Biochemist: The target is an esterase from a Flavobacteriales bacterium, with this sequence: MRVKLKIPNFFHFETLMKVRVTDLNYGQHMGNDVFLSFAHESRVRYFKTIQMTERNFFGCPLIMVDSIVKYKSQAFLGDEIRIKISVVNCTSHGFQLFYLLKNNQTQIDVAYIQTSMVFYNYDNEKIMPFPKKFKDYLKIKN

The starting binder is an antibody Fv, numbered sequentially along each chain: VH: QVQLQQPGAELVQPGTSVRLSCKASGYTFTSEDIHWVKQRPGQGLEWIGEIDPENGVTNYNEKFKTKATLTVDKSSSTAYMQLSSLTSEDSAVYYCTRSSEDIVAFAYWGQGTLVTVSA VL: DIQMTQSPASLSASVGETVTITCRASGNIVFRVAWYQQKQGKSPQLLVYNSDKLADGVPSRFSGSESGTQYSLKINSLQPEDFGSYYCQHPFPFSYTFGSGTKLELK

Predicted structure:
């Protein structure tokens, strides 16, 4: 069964990443597993611009609990990938990040990625409520 | 309407502690955090810390982490700040303040308590 | 941590003049800027939030703006009640950093 992902109307952050030789599979295109690595790097860059980390996101650690990748087109050595990130689907204990990966030169969509993030306290091993301060951030940016 | 009531002045001795009060009215006390701000005579504003009245969780400016202790009493809708080991550097006006529901800024302020630390 | 450098430290002006106070952030500001007015012997009062939104009851002669890392409060046609101190603030969670203040005095 194919999962359908809705592209959001608004993006909170974008960055550029080039496809490196270590990102290629045997077929000389970007390996399927590398897309999640690009997503991870891009969300760390995003969090840094808002003075947050995965260990301290508005006062609480985050964990990634699942991901979905929809492959749209291949990417090759030296391609410049524009990655756009949106915060979507907020719940009482987490949120999702949507990543639009687009070839910056051709403007063709490369992949859609969605990761589910949950607030988590490592000390007591419990899922934590959505922080009030993150709600405040989203009011400002939307 | 929203009010944060503070006593006007406290005269205290060096080396002692004082507990300042901030009585809230005109809104649901647990709906917004209470913040505390220091202002020395003729000086600017310094954020001391905040407390969530619903669960008692605090966050402090590192500078004040060992000086100030924030608490709440839900039954009286009152926030408290205890200042310990008082010195002349603690002589200041202390404000309690909160945001409004839709504004990420300090929209409502108490009148401030003047703390004077004298021998 | 983001520092808020406020200038000038003091400013003399006459009733009817237009003045601008600036606040420069040391880096990218996520929660934008709030501006407060404090008249002598009184509590601070919120004037501007979100860099350019006027708080309720604030006269339209006040305006806030931003450009890059520079944030400005402009007061058109000063009135006698506008003299006092002004503070910018980055209302960032767990930091809530204020600028050093600007004292606006009658010339």
């Amino acid at each position: 069964m194919r999962v359908k992902l809705k592209i959001p109307n608004f993006f909170h952050f974008e960055t550029l990443m080039k496809v490196r030789v270590t990102d290629l599979n045997y077929g000389q295109h970007m390996g399927n597993d590398v897309f999640l690595s690009f997503a991870h790097e891009s969300r760390v860059r995003y969090f840094k611009t808002i003075q947050m980390t995965e260990r301290n996101f508005f006062g609480c650690p985050l964990i990634m609990v699942d991901s979905i990748v929809k492959y749209k087109s291949q990417a090759f050595l030296g391609d410049e990938i524009r990655i756009k990130i949106s915060v979507v689907n907020c719940t009482s204990h987490g949120f999702q990040l949507f990543y639009l990966l687009k070839n910056n030169q051709t403007q063709i969509d490369v992949a859609y990625i969605q990761t589910s993030m949950v607030f988590y306290n490592y000390d007591n091993e419990k899922i934590m409520p959505f922080p009030k301060k993150f709600k405040d951030y989203l009011k400002i940016k939307n | 309407q929203v009010q944060l009531q503070q006593p006007g002045a406290e005269l205290v001795q060096p080396g002692t502690s004082v507990r300042l009060s901030c009585k809230a009215s005109g809104y649901t006390f647990t709906s917004e955090d209470i913040h505390w701000v220091k202002q020395r005579p003729g000086q600017g504003l310094e954020w001391i810390g905040e407390i969530d009245p619903e669960n008692g969780v605090t966050n402090y400016n590192e500078k004040f982490k060992t000086k100030a202790t924030l608490t709440v009493d839900k039954s009286s809708s009152t926030a408290y700040m205890q200042l310990s080991s008082l010195t002349s550097e603690d002589s200041a006006v202390y404000y309690c303040t909160r945001s409004s529901e839709d504004i990420v800024a300090f929209a409502y302020w108490g009148q401030g308590t003047l703390v004077t630390v004298s021998a | 941590d983001i520092q808020m450098t406020q200038s000038p430290a003091s400013l003399s002006a006459s009733v009817g003049e237009t003045v601008t106070i600036t606040c420069r952030a040391s880096g990218n500001i996520v929660f934008r800027v709030a501006w407060y007015q404090q008249k002598q012997g009184k509590s601070p009062q919120l004037l501007v939030y979100n860099s350019d939104k006027l708080a309720d009851g604030v006269p339209s002669r006040f305006s806030g703006s931003e450009s890059g890392t520079q944030y400005s409060l402009k007061i058109n046609s000063l009135q006698p009640e506008d003299f006092g101190s002004y503070y910018c603030q980055h209302p960032f969670p767990f930091s809530y950093t204020f600028g050093s203040g600007t004292k606006l005095e009658l010339k």

Where does it sit?

Structural biologist: It covers a hydrophobic patch formed by target I50, M52, F58, Y137 and I140, beside the helical lysines K132 and K133. The structures and binding effects I describe, however plausible, are computed rather than measured.

Biochemist: Light-chain V30 rests against target I50 and Y137. Does V30I leave affinity intact?

Structural biologist: No, predicted affinity drops, so valine stays. No reliable binding arrangement emerges, so crowding by the extra carbon is only a guess.

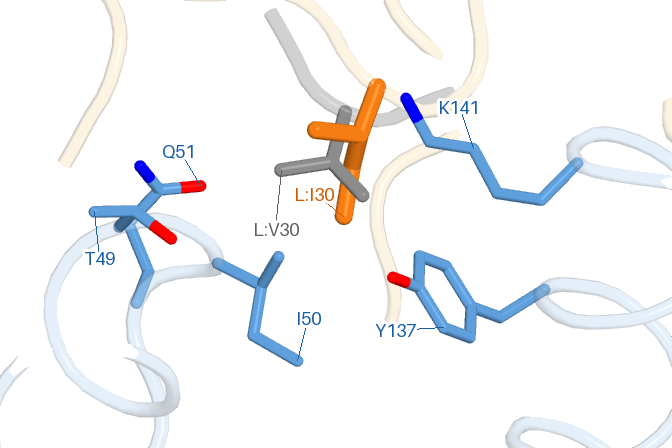
Light-chain V30I near target I50 and Y137, with the old side chain gray, the new one orange and target residues blue. Throughout, dashed lines are the polar contacts of just the one model drawn; the text follows the consensus of the predictions, so the two can differ.

Biochemist: Heavy-chain V104 lies against target D136 and I140. Tell me whether V104L affects binding.

Structural biologist: It seems to: modelled binding weakens, and valine is kept. The antibody's placement becomes uncertain; perhaps the longer leucine fits poorly against the helix.

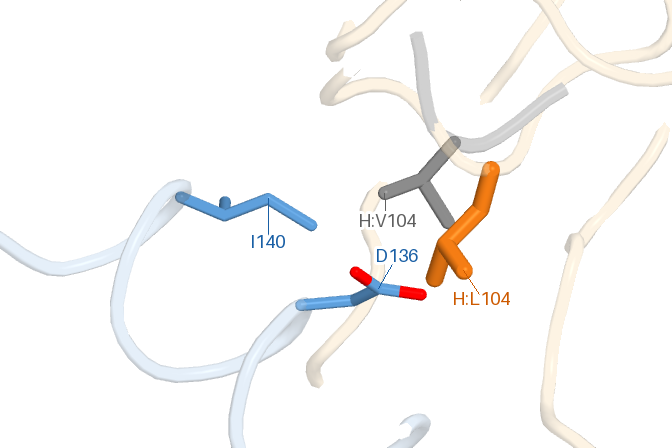
Heavy-chain V104L with target D136 and I140.

Biochemist: Back at light-chain V30, beside target I50 and Y137, I wonder how V30S affects recognition.

Structural biologist: Predicted recognition improves greatly, making this the best design so far. The antibody shifts, and serine hydrogen-bonds with target N142, including backbone to backbone. Light-chain R32 pairs its backbone with that of target I140, light-chain I29 meets target T49, and heavy-chain V104 reaches target K139. Light-chain F31 leaves target F58 and D136, and light-chain F92 leaves target Q51. A small, neutral, polar residue probably lets the loop settle against the target's C-terminal end.

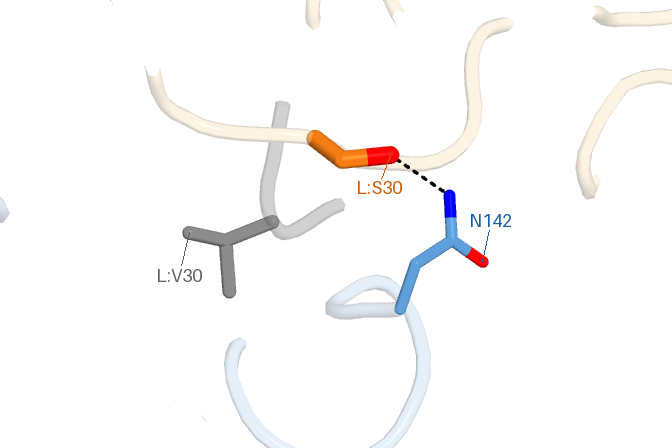
Light-chain V30S with target N142, the old binder superimposed on the new pose.

Biochemist: Light-chain S30 now bonds with target N142. Is the S30D variant a poorer binder?

Structural biologist: Yes, it is predicted to be far poorer, so serine remains. Aspartate makes a backbone hydrogen bond with target K141 instead, and light-chain I29 touches target Q51. However, light-chain R32 loses its hydrogen bonds with target I140 and N142, and light-chain framework residue E66 also releases N142. A negative charge may disturb this network, which already includes an acid.

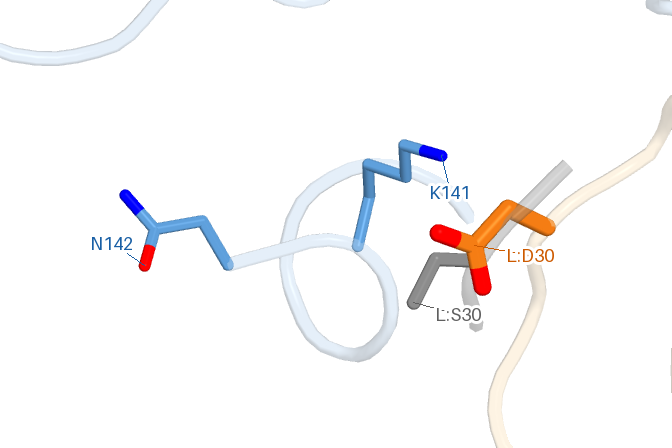
Light-chain S30D with target K141 and N142.

Biochemist: Heavy-chain E32 has no lasting contact with the target. True or false: E32F would outperform the best design so far.

Structural biologist: False, the two roughly tie in the predictions, and glutamate stays. Phenylalanine finds no steady partner either, which probably explains why so drastic a mutation matters so little.

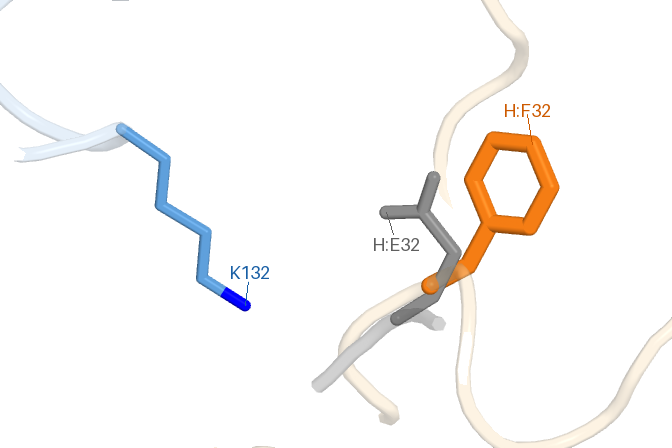
Heavy-chain E32F with target K132.

Biochemist: Heavy-chain E50 forms a salt bridge with target K133. Is E50K worth synthesizing for tighter binding?

Structural biologist: No, it is expected to bind far worse and is dropped. The complex cannot be modelled with confidence, but reversing the charge likely turns attraction to K133 into repulsion.

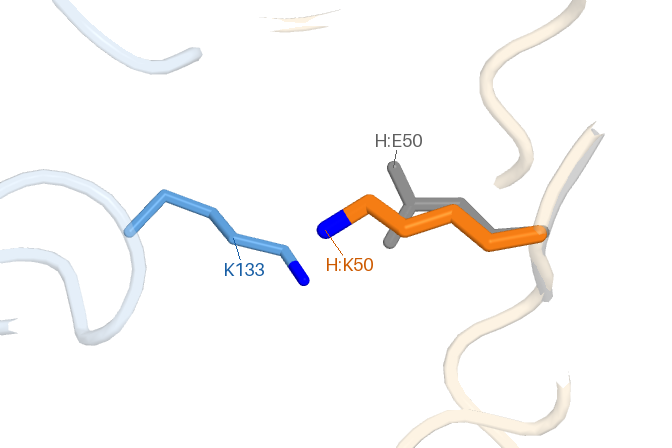
Heavy-chain E50K with target K133, the variant superimposed on the earlier design's pose.

Biochemist: Light-chain P91 sits against target I140. Does P91I preserve affinity?

Structural biologist: No, computed affinity falls, so proline stays. Isoleucine only grazes I140. Light-chain S30 loses its bonds to target N142, light-chain I29 leaves target T49, and light-chain R32 approaches the similarly charged target K141. Proline's compact ring may help seat the neighbouring loop.

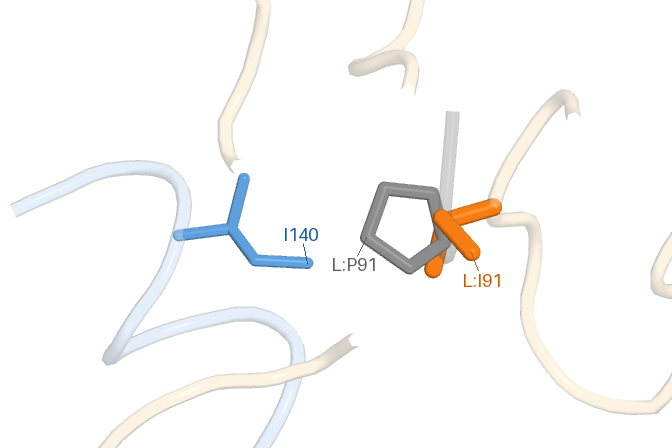
Light-chain P91I with target I140.

Biochemist: Light-chain P93 nestles among target F58, K133 and Y137. Tell me whether P93S changes binding.

Structural biologist: It seems to: predicted binding weakens sharply, and proline is retained. There is no dependable structure to inspect, but serine plausibly sacrifices both nonpolar contact and loop rigidity.

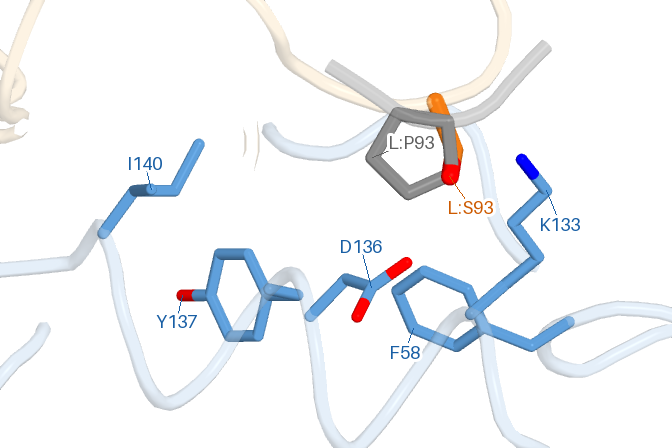
Light-chain P93S with target F58, K133 and Y137.

Biochemist: Light-chain R32 leans on target I140 and hydrogen-bonds with N142 and the backbones of K139 and I140. Could you help me understand how R32Q affects recognition?

Structural biologist: Modelled recognition looks essentially the same, so arginine stays. Glutamine keeps the packing and backbone pairing with I140, while light-chain S30 gains a backbone hydrogen bond to target N142. Arginine's other bonds appear dispensable or compensated.

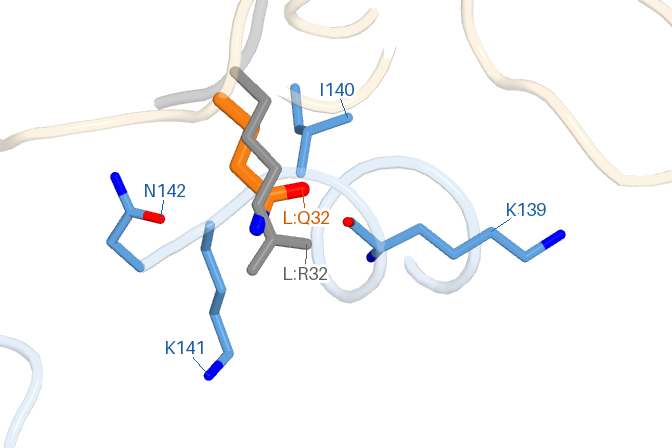
Light-chain R32Q with target K139, I140, K141 and N142.

Biochemist: Light-chain Y96 hydrogen-bonds to target K133. Is Y96F a poorer binder than the best design so far?

Structural biologist: Yes, poorer by prediction, so tyrosine remains. Phenylalanine makes no persistent contact, and light-chain S30 loses its backbone pairing with target N142. The tyrosine hydroxyl probably helps hold K133.

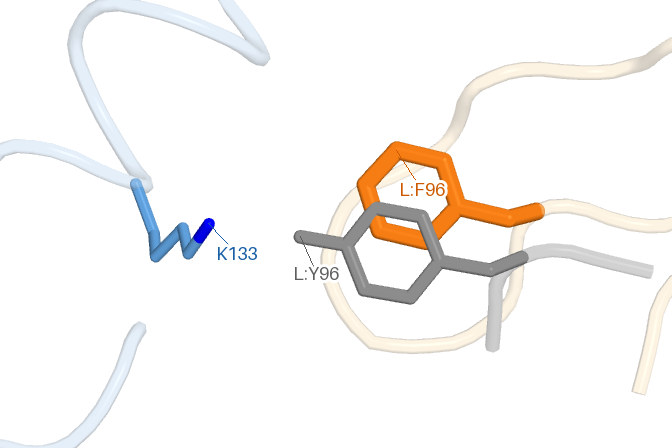
Light-chain Y96F with target K133.

Biochemist: Light-chain F94 covers target M52, F58 and K133. True or false: F94G would bind better.

Structural biologist: False, it is expected to underperform and is set aside. Glycine has no stable contact, and light-chain P93 trades target F58 for D136. Removing the ring likely leaves that hydrophobic surface poorly covered.

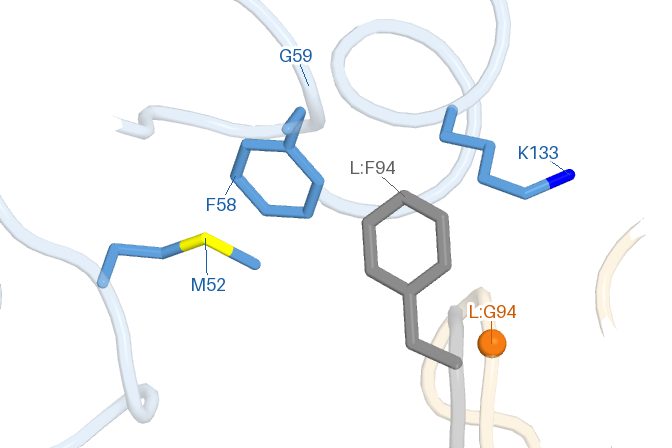
Light-chain F94G with target M52, F58, G59 and K133.

Biochemist: Light-chain F92 presses against target I50 and Y137. Is F92L worth making if I want tighter binding?

Structural biologist: Yes, likely worth it: predicted binding improves, and the mutation joins light-chain V30S in the best design so far. Leucine touches the same residues, while light-chain S30 loses its backbone pairing with target N142. The contacts don't explain the gain, though leucine may fit more comfortably.

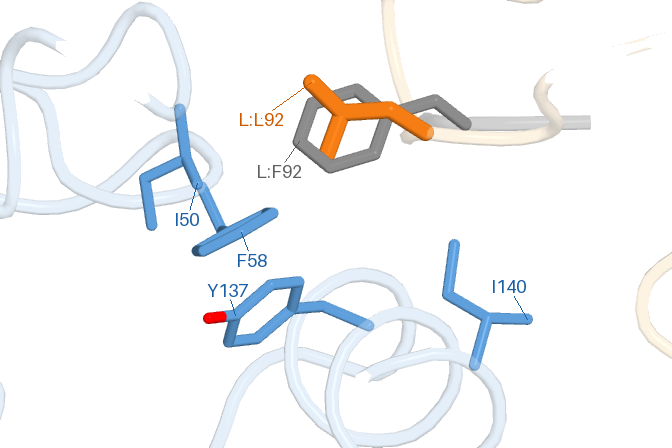
Light-chain F92L with target I50, F58, Y137 and I140.

Biochemist: With light-chain L92 now against target I50 and Y137, does L92N leave affinity intact?

Structural biologist: No, computed affinity drops steeply, so leucine stays. Asparagine contacts target I140 instead. Light-chain D1 gains a hydrogen bond to target Q51, but heavy-chain D52 loses its salt bridge with target K132. A polar amide seems ill suited to a patch that accepts leucine or phenylalanine.

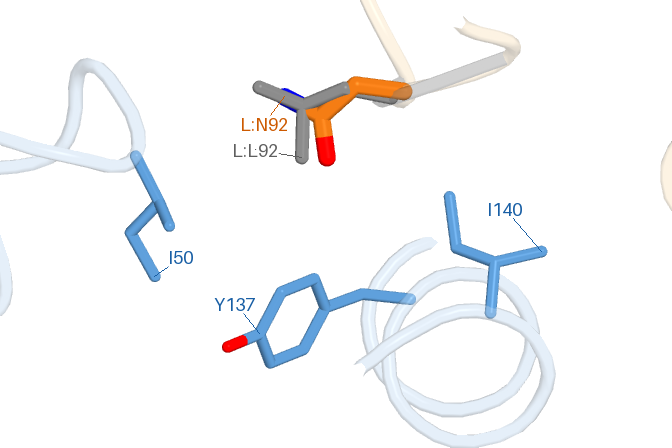
Light-chain L92N with target I50, Y137 and I140.

Biochemist: Heavy-chain D102 just brushes target K139. Tell me whether D102E affects binding.

Structural biologist: It doesn't appear to in the predictions, and aspartate is kept. Glutamate also only skims K139, so the added reach apparently buys nothing.

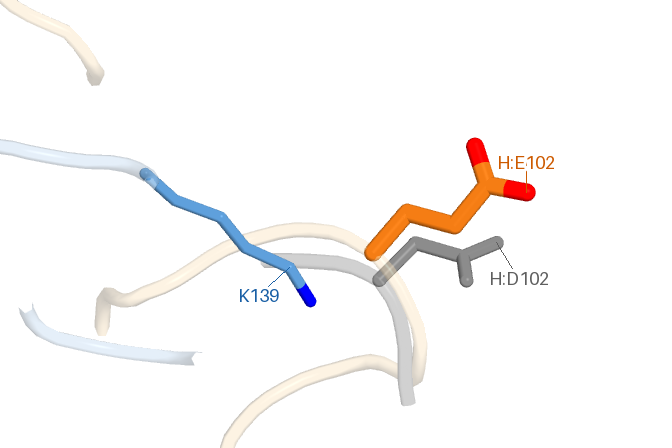
Heavy-chain D102E with target K139.

Biochemist: Light-chain F94 still contacts target M52, F58 and K133. I wonder what F94L does to recognition.

Structural biologist: Predicted recognition suffers, so phenylalanine remains. Leucine keeps only K133, although light-chain P93 adds contact with target D136 and light-chain S95 hydrogen-bonds to target Q51. Together with the glycine variant, this suggests that reaching M52 and F58 takes a large side chain, perhaps an aromatic one.

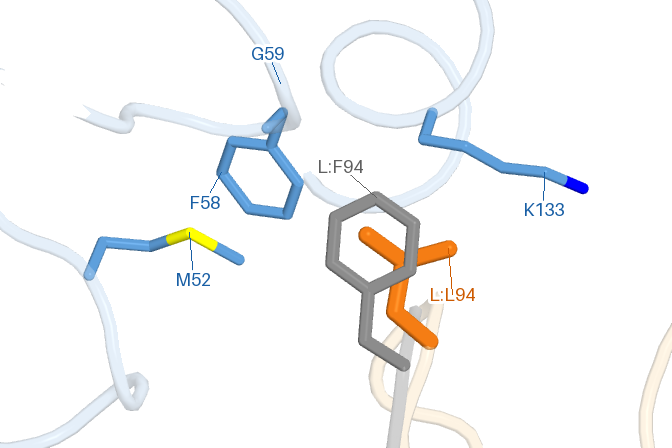
Light-chain F94L with target M52, F58, G59 and K133.

Biochemist: Light-chain F31 lies on target I50 and Y137. Is F31I a poorer binder than the best design so far?

Structural biologist: No, it is predicted to be a better binder, and it is adopted. Isoleucine settles against target I140, while light-chain I29 picks up target I50. Light-chain S30 regains its backbone pairing with target N142, and light-chain R32 hydrogen-bonds to the backbone of target K141. The smaller side chain probably lets the whole loop fit more closely.

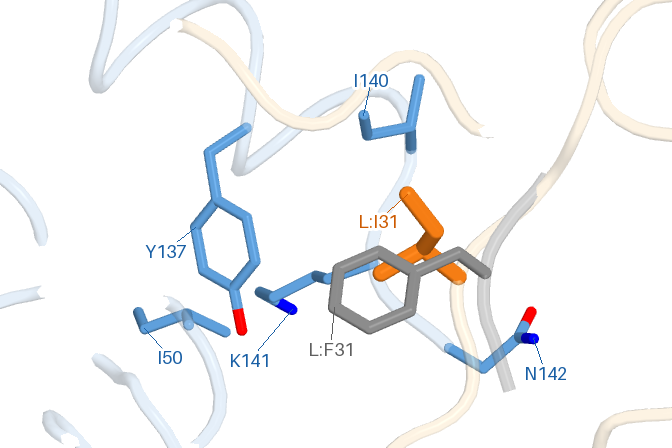
Light-chain F31I with target I50, Y137, I140, K141 and N142.

Biochemist: Which design comes out best overall?

Structural biologist: The one carrying light-chain V30S, F31I and F92L. It has a confidently modelled interface and is predicted to bind far better than the start. Its sequence is: VH: QVQLQQPGAELVQPGTSVRLSCKASGYTFTSEDIHWVKQRPGQGLEWIGEIDPENGVTNYNEKFKTKATLTVDKSSSTAYMQLSSLTSEDSAVYYCTRSSEDIVAFAYWGQGTLVTVSA VL: DIQMTQSPASLSASVGETVTITCRASGNISIRVAWYQQKQGKSPQLLVYNSDKLADGVPSRFSGSESGTQYSLKINSLQPEDFGSYYCQHPLPFSYTFGSGTKLELK

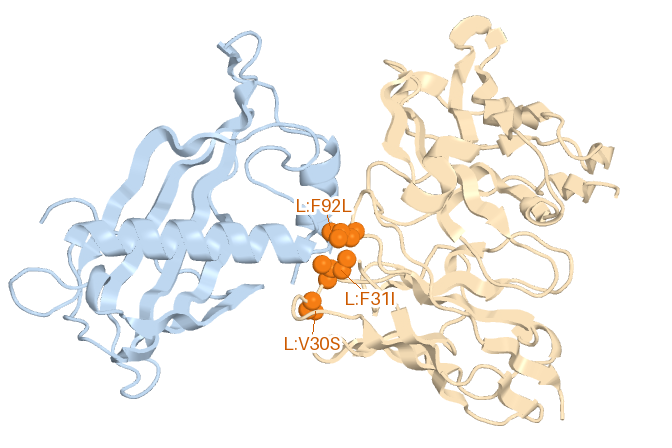
The final complex, with the target pale blue, the binder pale orange and side chains that differ from the start as orange spheres.

Biochemist: What does this target want from a binder?

Structural biologist: The predictions favor acidic and polar partners for target K132 and K133: heavy-chain D33, E50 and D52, plus the hydroxyl of light-chain Y96. Of these, only E50 and Y96 are probed by mutation.

On the hydrophobic patch, they favor nonpolar side chains sized to each position: light-chain isoleucine at 31, leucine at 92, phenylalanine at 94 and prolines at 91 and 93, with valine at heavy-chain 104. At the target's C-terminal end, they favor a small, neutral serine at light-chain 30 and backbone hydrogen bonding, which either arginine or glutamine supplies at light-chain 32. Heavy-chain 32 and 102 look indifferent to the mutations tried.

They argue against positive charge at heavy-chain 50 and a longer side chain at heavy-chain 104. In the light chain, they disfavor bulk or negative charge at 30, a polar residue at 92, a smaller one at 94, and losing either proline or the hydroxyl at 96.